Mutating a nanobody against a LuxR-type helix-turn-helix protein

The surface covered by the binder was a patch of helices and adjoining loops, where nonpolar side chains lay among charged ones and stretches of backbone were open to hydrogen bonding. It belonged to an HTH luxR-type domain-containing protein from an unclassified Saccharothrix, and the sequence used may represent just one domain. The binder was a nanobody (VHH) of 126 residues. All structures and outcomes below came from computation, so each verdict reflects a predicted interface and none a measured affinity.

Target sequence: MIAETAGTGSHENAPEDAKSPALSQREEQVLRHVARGLTHGQIARILGISQHTVDTYIKRIRTKMTLGNKAELTRAALEYEAALT

Starting nanobody: QVQLQESGGGLVQAGGSLTLSCAVSGLTSRIFDMGWFRQAPGKEREFVAAIAGIGGNTYYTDSVKGRFTISRDNAKNTVFLQMNSLKPEDTAVYYCAASRRILGIYGYEEDLYDYWGQGTQVTVSS

Predicted starting complex, target first:
Amino acid sequence: MIAETAGTGSHENAPEDAKSPALSQREEQVLRHVARGLTHGQIARILGISQHTVDTYIKRIRTKMTLGNKAELTRAALEYEAALT
Amino acid sequence: QVQLQESGGGLVQAGGSLTLSCAVSGLTSRIFDMGWFRQAPGKEREFVAAIAGIGGNTYYTDSVKGRFTISRDNAKNTVFLQMNSLKPEDTAVYYCAASRRILGIYGYEEDLYDYWGQGTQVTVSS
Repeated sequence: MIAETAGTGSHENAPEDAKSPALSQREEQVLRHVARGLTHGQIARILGISQHTVDTYIKRIRTKMTLGNKAELTRAALEYEAALT
Repeated sequence: QVQLQESGGGLVQAGGSLTLSCAVSGLTSRIFDMGWFRQAPGKEREFVAAIAGIGGNTYYTDSVKGRFTISRDNAKNTVFLQMNSLKPEDTAVYYCAASRRILGIYGYEEDLYDYWGQGTQVTVSS
């Protein structure tokens, strides 16, 4: 699903939390679980959603935060968790 | 309560340089992304640059790429805008802005920022 984006000519289809251009609450939850070292399947189980949905959130996080690979995602997740404490 | 205070504005000749600073005070643990916007007389405020709070990625409007650099000193809760090769069209009031959310690539959207400074005037003479 393609979400609408902010600014000139923005807006695409997405789940409700993906309508916000900012990192959504659900995306933040997923990012925190990545920081804990959980697999996508483990995250899905904890959140009560499918692994496909977790994969979608991960893709959105990586896009929104300009994270080009898994190592960058992991580093960002750890940094985010540290910023919360 | 978060407060933003810009400094470093002034009069400079075309081709010159200025460094703007934005000091962040108050409940700063809730601030993630920060940016600079500017407003020339008679124009709408426009995006200049943003820096992500997580990961440190930077984003720029096209007209300033290669000339302006946004940076952050996390230890002092200060964001900077280094402006080089200034042009008369860079004349504007420059505003610092901060968000409680991770904006990333959407840092150009002013409606997503929660806190704003009072602005500092930059005037570039011919």

Residues are numbered sequentially along each chain, without an antibody numbering scheme. In the starting model, the nanobody's CDR1 rested on target Tyr80 through Phe32. CDR2 covered the target's Met65, Thr66, Ala76, Glu79 and Tyr80, while CDR3 lay across Pro21 to Leu23 and Thr63 to Met65 and also reached Tyr80. A script chose the mutations, all of them in the nanobody. Each mutant was made from, and compared with, the best design so far, called the incumbent.

Mutant 1. I54M and Y106H were introduced together. Ile54 in CDR2 had nestled against target Met65, Ala76, Glu79 and Tyr80, and Tyr106 in CDR3 had lain against target Pro21 and Lys64. The modelled interface deteriorated sharply, and no reliable binding arrangement emerged. Methionine is longer and more flexible than isoleucine, and histidine is smaller and more polar than tyrosine, so either could have spoiled the fit.

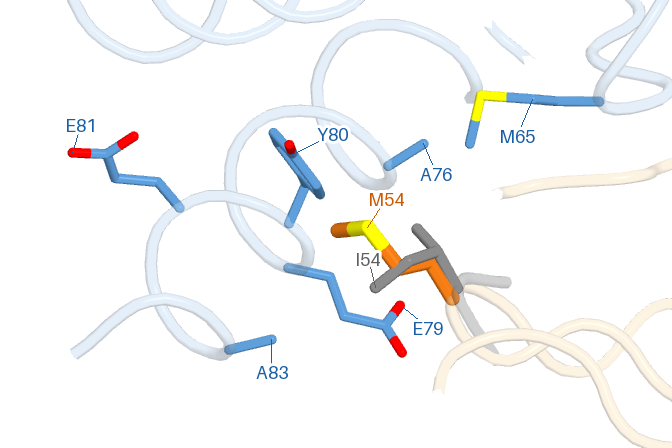
The I54M mutant is overlaid on the earlier pose near target Met65, Ala76, Glu79 and Tyr80, with the old side chain gray, the new one orange and target residues blue. These views use one predicted model apiece and draw its polar contacts as dashes; the description keeps to bonds found in a majority of the models.

Mutant 2. Three mutations fell in CDR3: I105R, Y106F and Y108S. Ile105 had leaned on target Thr63 and Lys64 and shared a backbone hydrogen bond with the latter. Tyr106 had touched Pro21 and Lys64, whereas Tyr108 had no lasting partner. The modelled interface was essentially unchanged, and the starting design remained the incumbent. Arg105 and Phe106 reproduced the old contacts and Ser108 made none, although nanobody Asn57 stopped packing against target Thr66. Arginine's long hydrocarbon stem probably stood in for isoleucine, and the hydroxyl of Tyr106 seemed dispensable.

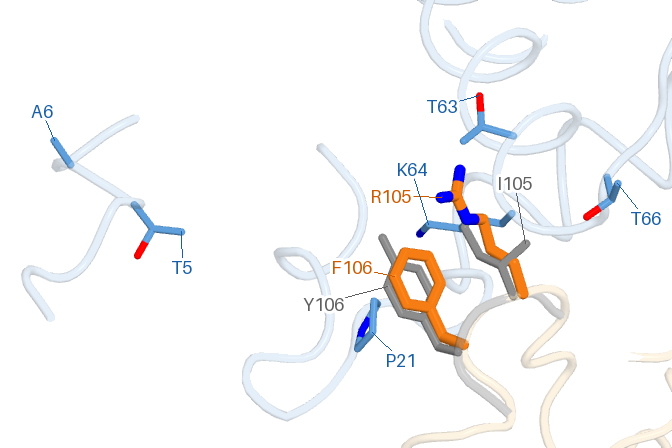
I105R and Y106F are shown with target Pro21, Thr63, Lys64 and Thr66.

Mutant 3. Y108D put a negative charge in place of a CDR3 ring that had no persistent contact with the target. This left the modelled interface about where it was, and the mutation was not kept. Asp108 found no stable partner either, suggesting that the position lay outside the working interface.

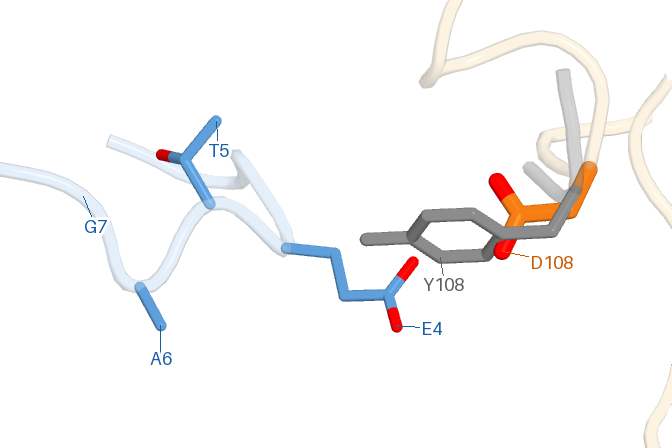
Y108D is shown with target Glu4, Thr5, Ala6 and Gly7.

Mutant 4. I102D replaced a CDR3 residue that had sat among target Leu23, Met65 and Tyr80, its backbone hydrogen-bonded to that of Leu23. A large deterioration of the modelled interface followed, and the nanobody could no longer be placed with confidence. Burying a carboxylate among hydrophobic side chains strips away its water with little compensation, which was the likely cost here.

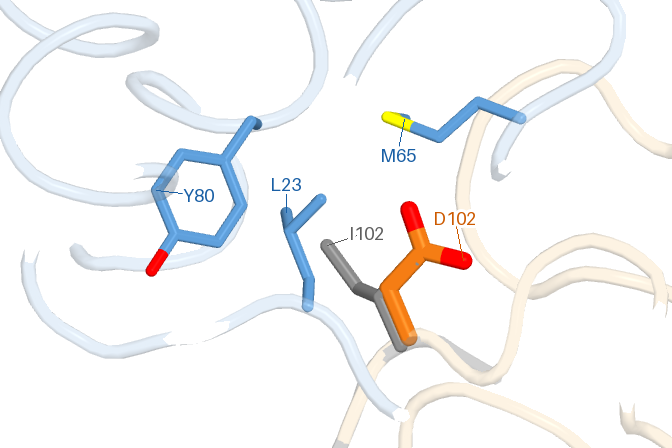
The I102D mutant is overlaid on the earlier pose beside target Leu23, Met65 and Tyr80.

Mutant 5. Y108F removed only the hydroxyl from Tyr108, which had made no regular contact with the target. The modelled interface held level and the incumbent stayed. Phe108 was just as unengaged. Aromatic, small polar and acidic residues had now all been tolerated here, as expected of a side chain with little to touch.

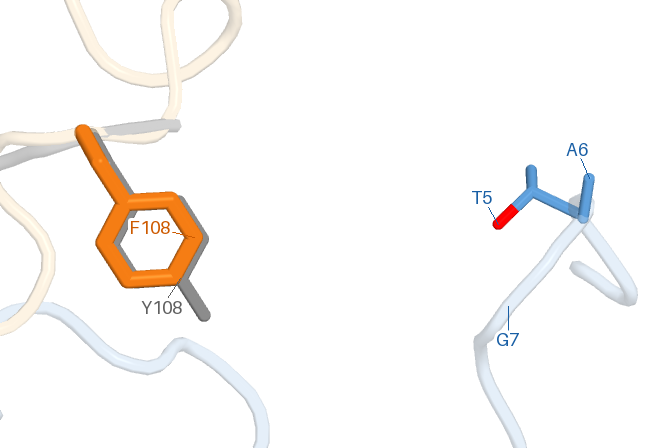
Y108F is shown with target Thr5, Ala6 and Gly7.

Mutant 6. I105D altered the CDR3 residue that had rested on target Thr63 and Lys64 and bonded to the Lys64 backbone. The modelled interface deteriorated severely, leaving no dependable pose. An acid beside a lysine might look attractive, but isoleucine and arginine had both offered a nonpolar surface for packing. Aspartate was probably too short and polar to do the same.

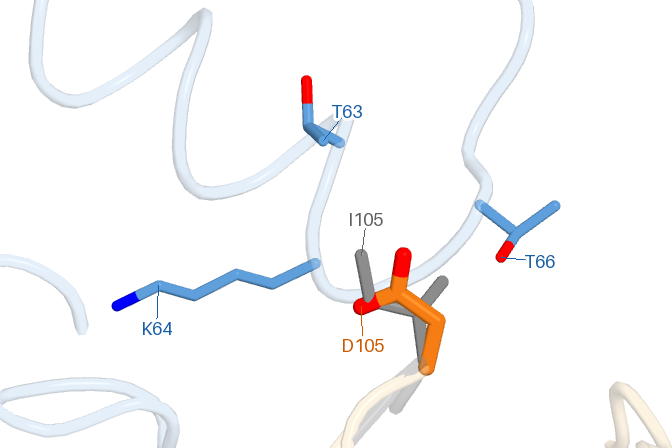
The I105D mutant is overlaid on the earlier pose next to target Thr63, Lys64 and Thr66.

Mutant 7. R101Y exchanged a flexible, positive CDR3 side chain, which had touched target Ala22, for an aromatic ring. The result was a steep deterioration in the modelled interface, with no trustworthy placement of the nanobody. That modest contact did not explain so large an effect. Arg101 may also have helped to shape the loop.

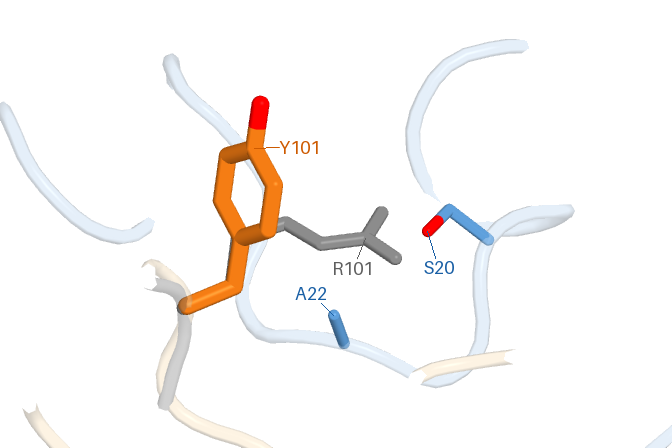
The R101Y mutant is overlaid on the earlier pose near target Ser20 and Ala22.

Mutant 8. Y59F deleted the hydroxyl of a CDR2 tyrosine that had hydrogen-bonded to target Thr66. The modelled interface neither improved nor deteriorated appreciably, so Tyr59 was retained. Phe59 only grazed Thr66, and nanobody Asn57 lost its packing there too. The hydrogen bond apparently contributed little, perhaps because water could replace it.

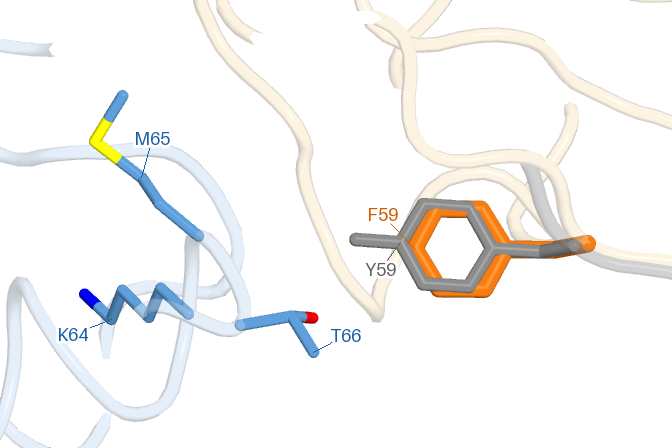
Y59F is shown with target Lys64, Met65 and Thr66.

Mutant 9. N57K was combined with I105R. Asn57 in CDR2 had hydrogen-bonded to the backbone of target Met65 and touched Thr66, while Ile105 had lain along Thr63 and Lys64, bonded to the Lys64 backbone. The modelled interface improved, and this double mutant became the incumbent. Lys57 gave up the bond to Met65, stayed against Thr66 and reached target Glu72 to form a salt bridge. Arg105 preserved the isoleucine's contacts. The new charge pair was a plausible source of the gain, particularly as I105R had been part of the neutral mutant 2, but neither mutation was tested alone.

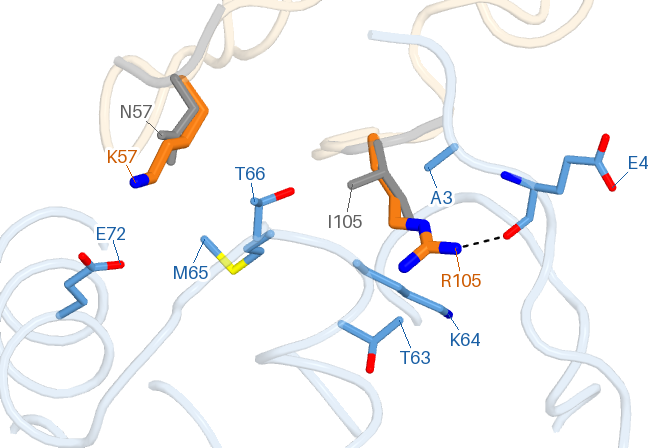
N57K and I105R are shown with target Thr63, Lys64, Met65, Thr66 and Glu72.

Mutant 10. G55L and R101K came as a pair. The backbone of Gly55 in CDR2 had hydrogen-bonded to target Glu79, and Arg101 had touched Ala22. Here the modelled interface deteriorated drastically, and no convincing complex was predicted. Leucine may have crowded the target helix or strained a turn that needed glycine, while lysine kept arginine's charge but lacked its flat guanidinium group. The two effects could not be separated.

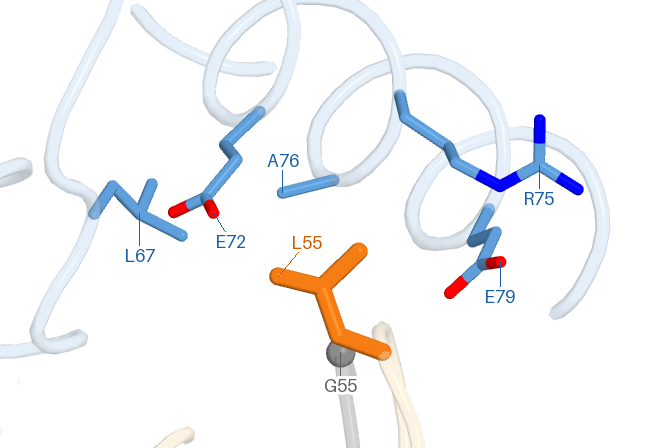
G55L is shown with target Leu67, Glu72, Arg75, Ala76 and Glu79.

Mutant 11. G53L added a hydrophobic side chain at a CDR2 position that had made no sustained contact with the target. An improvement in the modelled interface resulted, and Leu53 entered the incumbent. The leucine merely brushed target Glu79, too little to account for the gain. It may have acted indirectly by steadying the loop.

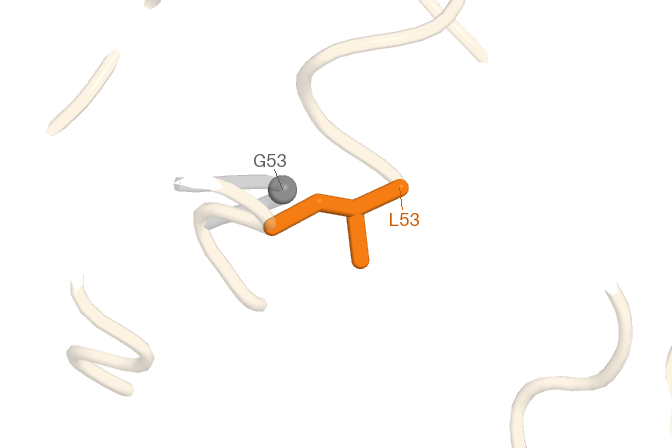
G53L is shown with no target residue close enough to be drawn.

Mutant 12. L103F enlarged a CDR3 side chain that had rested against target Ala22. The modelled interface improved, and the mutation was carried forward. Phe103 stayed on Ala22, while nanobody Arg30 in CDR1 gained a contact with target Leu84. The broader ring may have covered the small alanine more fully or shifted the nanobody slightly on the surface.

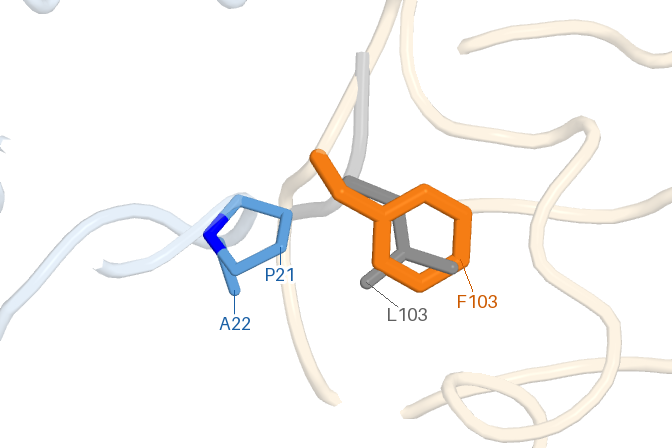
L103F is shown with target Pro21 and Ala22.

Mutant 13. I54R placed a long, charged residue where isoleucine had fitted against target Met65, Ala76, Glu79 and Tyr80. The modelled interface deteriorated greatly, and the pose became uncertain. Although Glu79 offered an opposite charge, the site was largely nonpolar and probably too confined for arginine. Limited room would also fit mutant 1, which had carried methionine here.

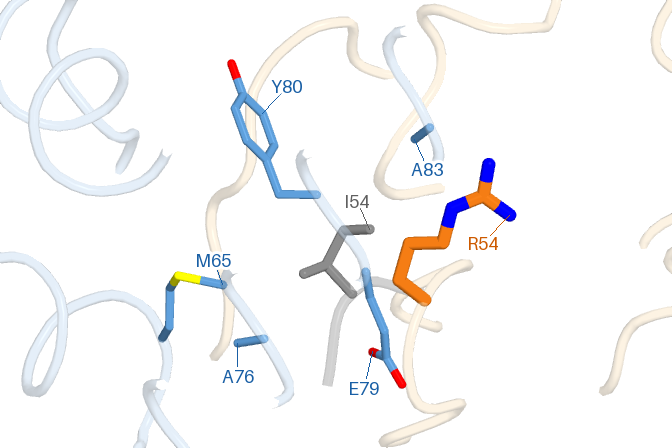
I54R is shown with target Met65, Ala76, Glu79, Tyr80 and Ala83.

Mutant 14. R105G removed the side chain that had lain along target Thr63 and Lys64, at a position also bonded to the Lys64 backbone. The deterioration of the modelled interface was large. Gly105 lost steady contact altogether, and the nanobody shifted: Lys57 lost its salt bridge to target Glu72, and Tyr59 left Thr66. Nanobody Arg30 and Ile102 now met target Glu28, and Phe103 met Pro21, but these contacts did not compensate. A substantial side chain at 105 probably held this part of CDR3 in register.

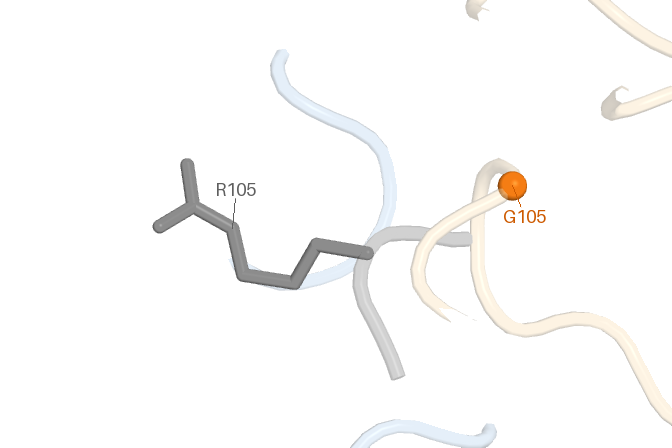
R105G is shown with the earlier binder overlaid on the new pose and no target residue near enough to be drawn.

Mutant 15. L53G, I54V and I102L were made together, the first restoring the original glycine. Leu53 had skimmed target Glu79, and Ile54 had touched Met65, Ala76, Glu79 and Tyr80. Ile102 had sat among Leu23, Met65 and Tyr80, bonded to the Leu23 backbone. With these mutations the modelled interface improved, and all three passed into the incumbent. Gly53 had no stable contact, Val54 kept its neighbours except Met65, and Leu102 retained everything isoleucine had done. In CDR1, Arg30 gained a salt bridge to target Glu28 and Phe32 reached Ala83. Reshaping the hydrophobic centre may have let CDR1 settle closer, though no single mutation could be credited.

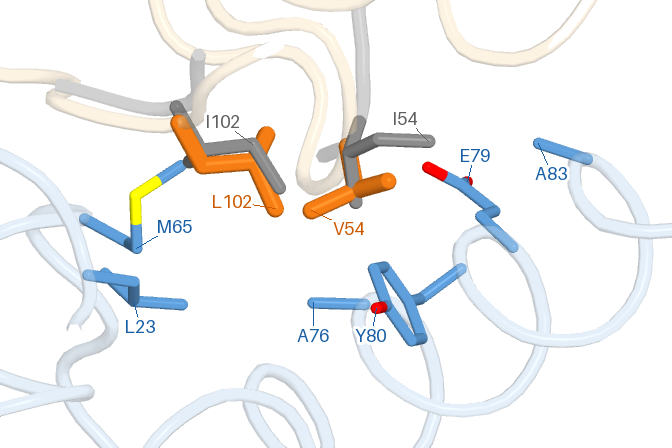
I54V and I102L are shown with target Leu23, Met65, Ala76, Glu79, Tyr80 and Ala83.

Mutant 16. G104V added a branched side chain to a CDR3 glycine that had only lightly touched target Lys64 and Met65. The modelled interface deteriorated heavily, and no credible pose remained. Valine may have collided with the target or prevented a backbone bend that glycine allowed.

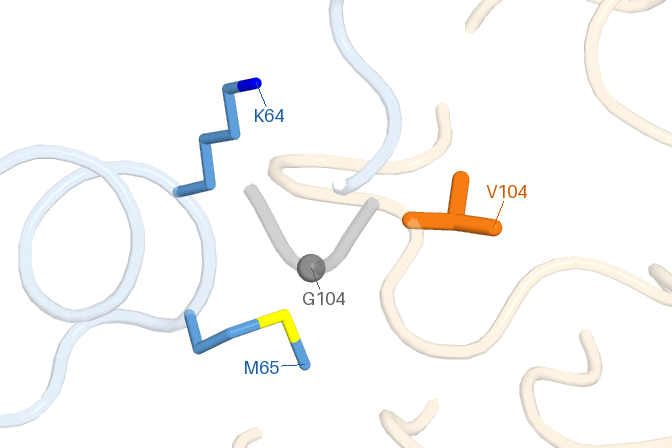
The G104V mutant is overlaid on the earlier pose beside target Lys64 and Met65.

The best design overall was mutant 15, which differed from the start by I54V, N57K, I102L, L103F and I105R. Its interface was predicted with confidence and was greatly improved over the starting model.

Final nanobody: QVQLQESGGGLVQAGGSLTLSCAVSGLTSRIFDMGWFRQAPGKEREFVAAIAGVGGKTYYTDSVKGRFTISRDNAKNTVFLQMNSLKPEDTAVYYCAASRRLFGRYGYEEDLYDYWGQGTQVTVSS

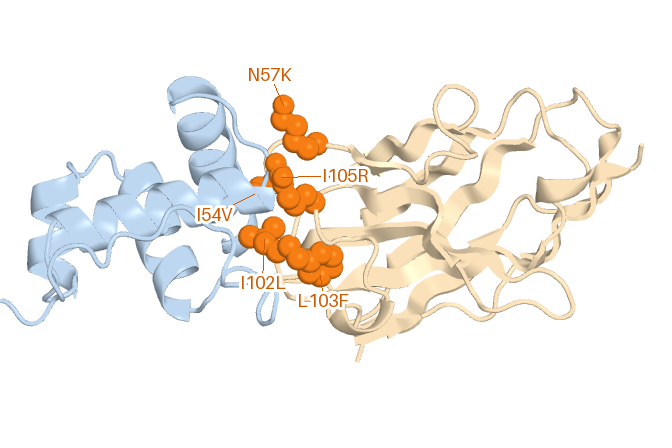
The final complex is shown with the target pale blue, the nanobody pale orange and the side chains that differ from the start as orange spheres.

The predictions favored compact aliphatic residues at the centre: valine or isoleucine at nanobody position 54, against target Ala76, Glu79 and Tyr80, and leucine or isoleucine at 102, against Leu23, Met65 and Tyr80. Backbone hydrogen bonds from 102 to target Leu23 and from 105 to Lys64 secured CDR3, with arginine or isoleucine at 105 supplying the packing. Phenylalanine was preferred to leucine at 103, over target Ala22, and tyrosine or phenylalanine served at 106. Around this centre, the best model paired nanobody Lys57 with target Glu72 and Arg30 with Glu28, and set Phe32 on Tyr80 and Ala83. Position 108 and the hydroxyl of Tyr59 mattered little.

The models argued against aspartate at 102 or 105, glycine at 105, arginine at 54, tyrosine at 101 and valine at 104. Methionine at 54, leucine at 55, lysine at 101 and histidine at 106 were suspect, although each appeared only alongside another mutation. Keeping Gly55, Arg101 and Gly104 was the safest course the predictions suggested.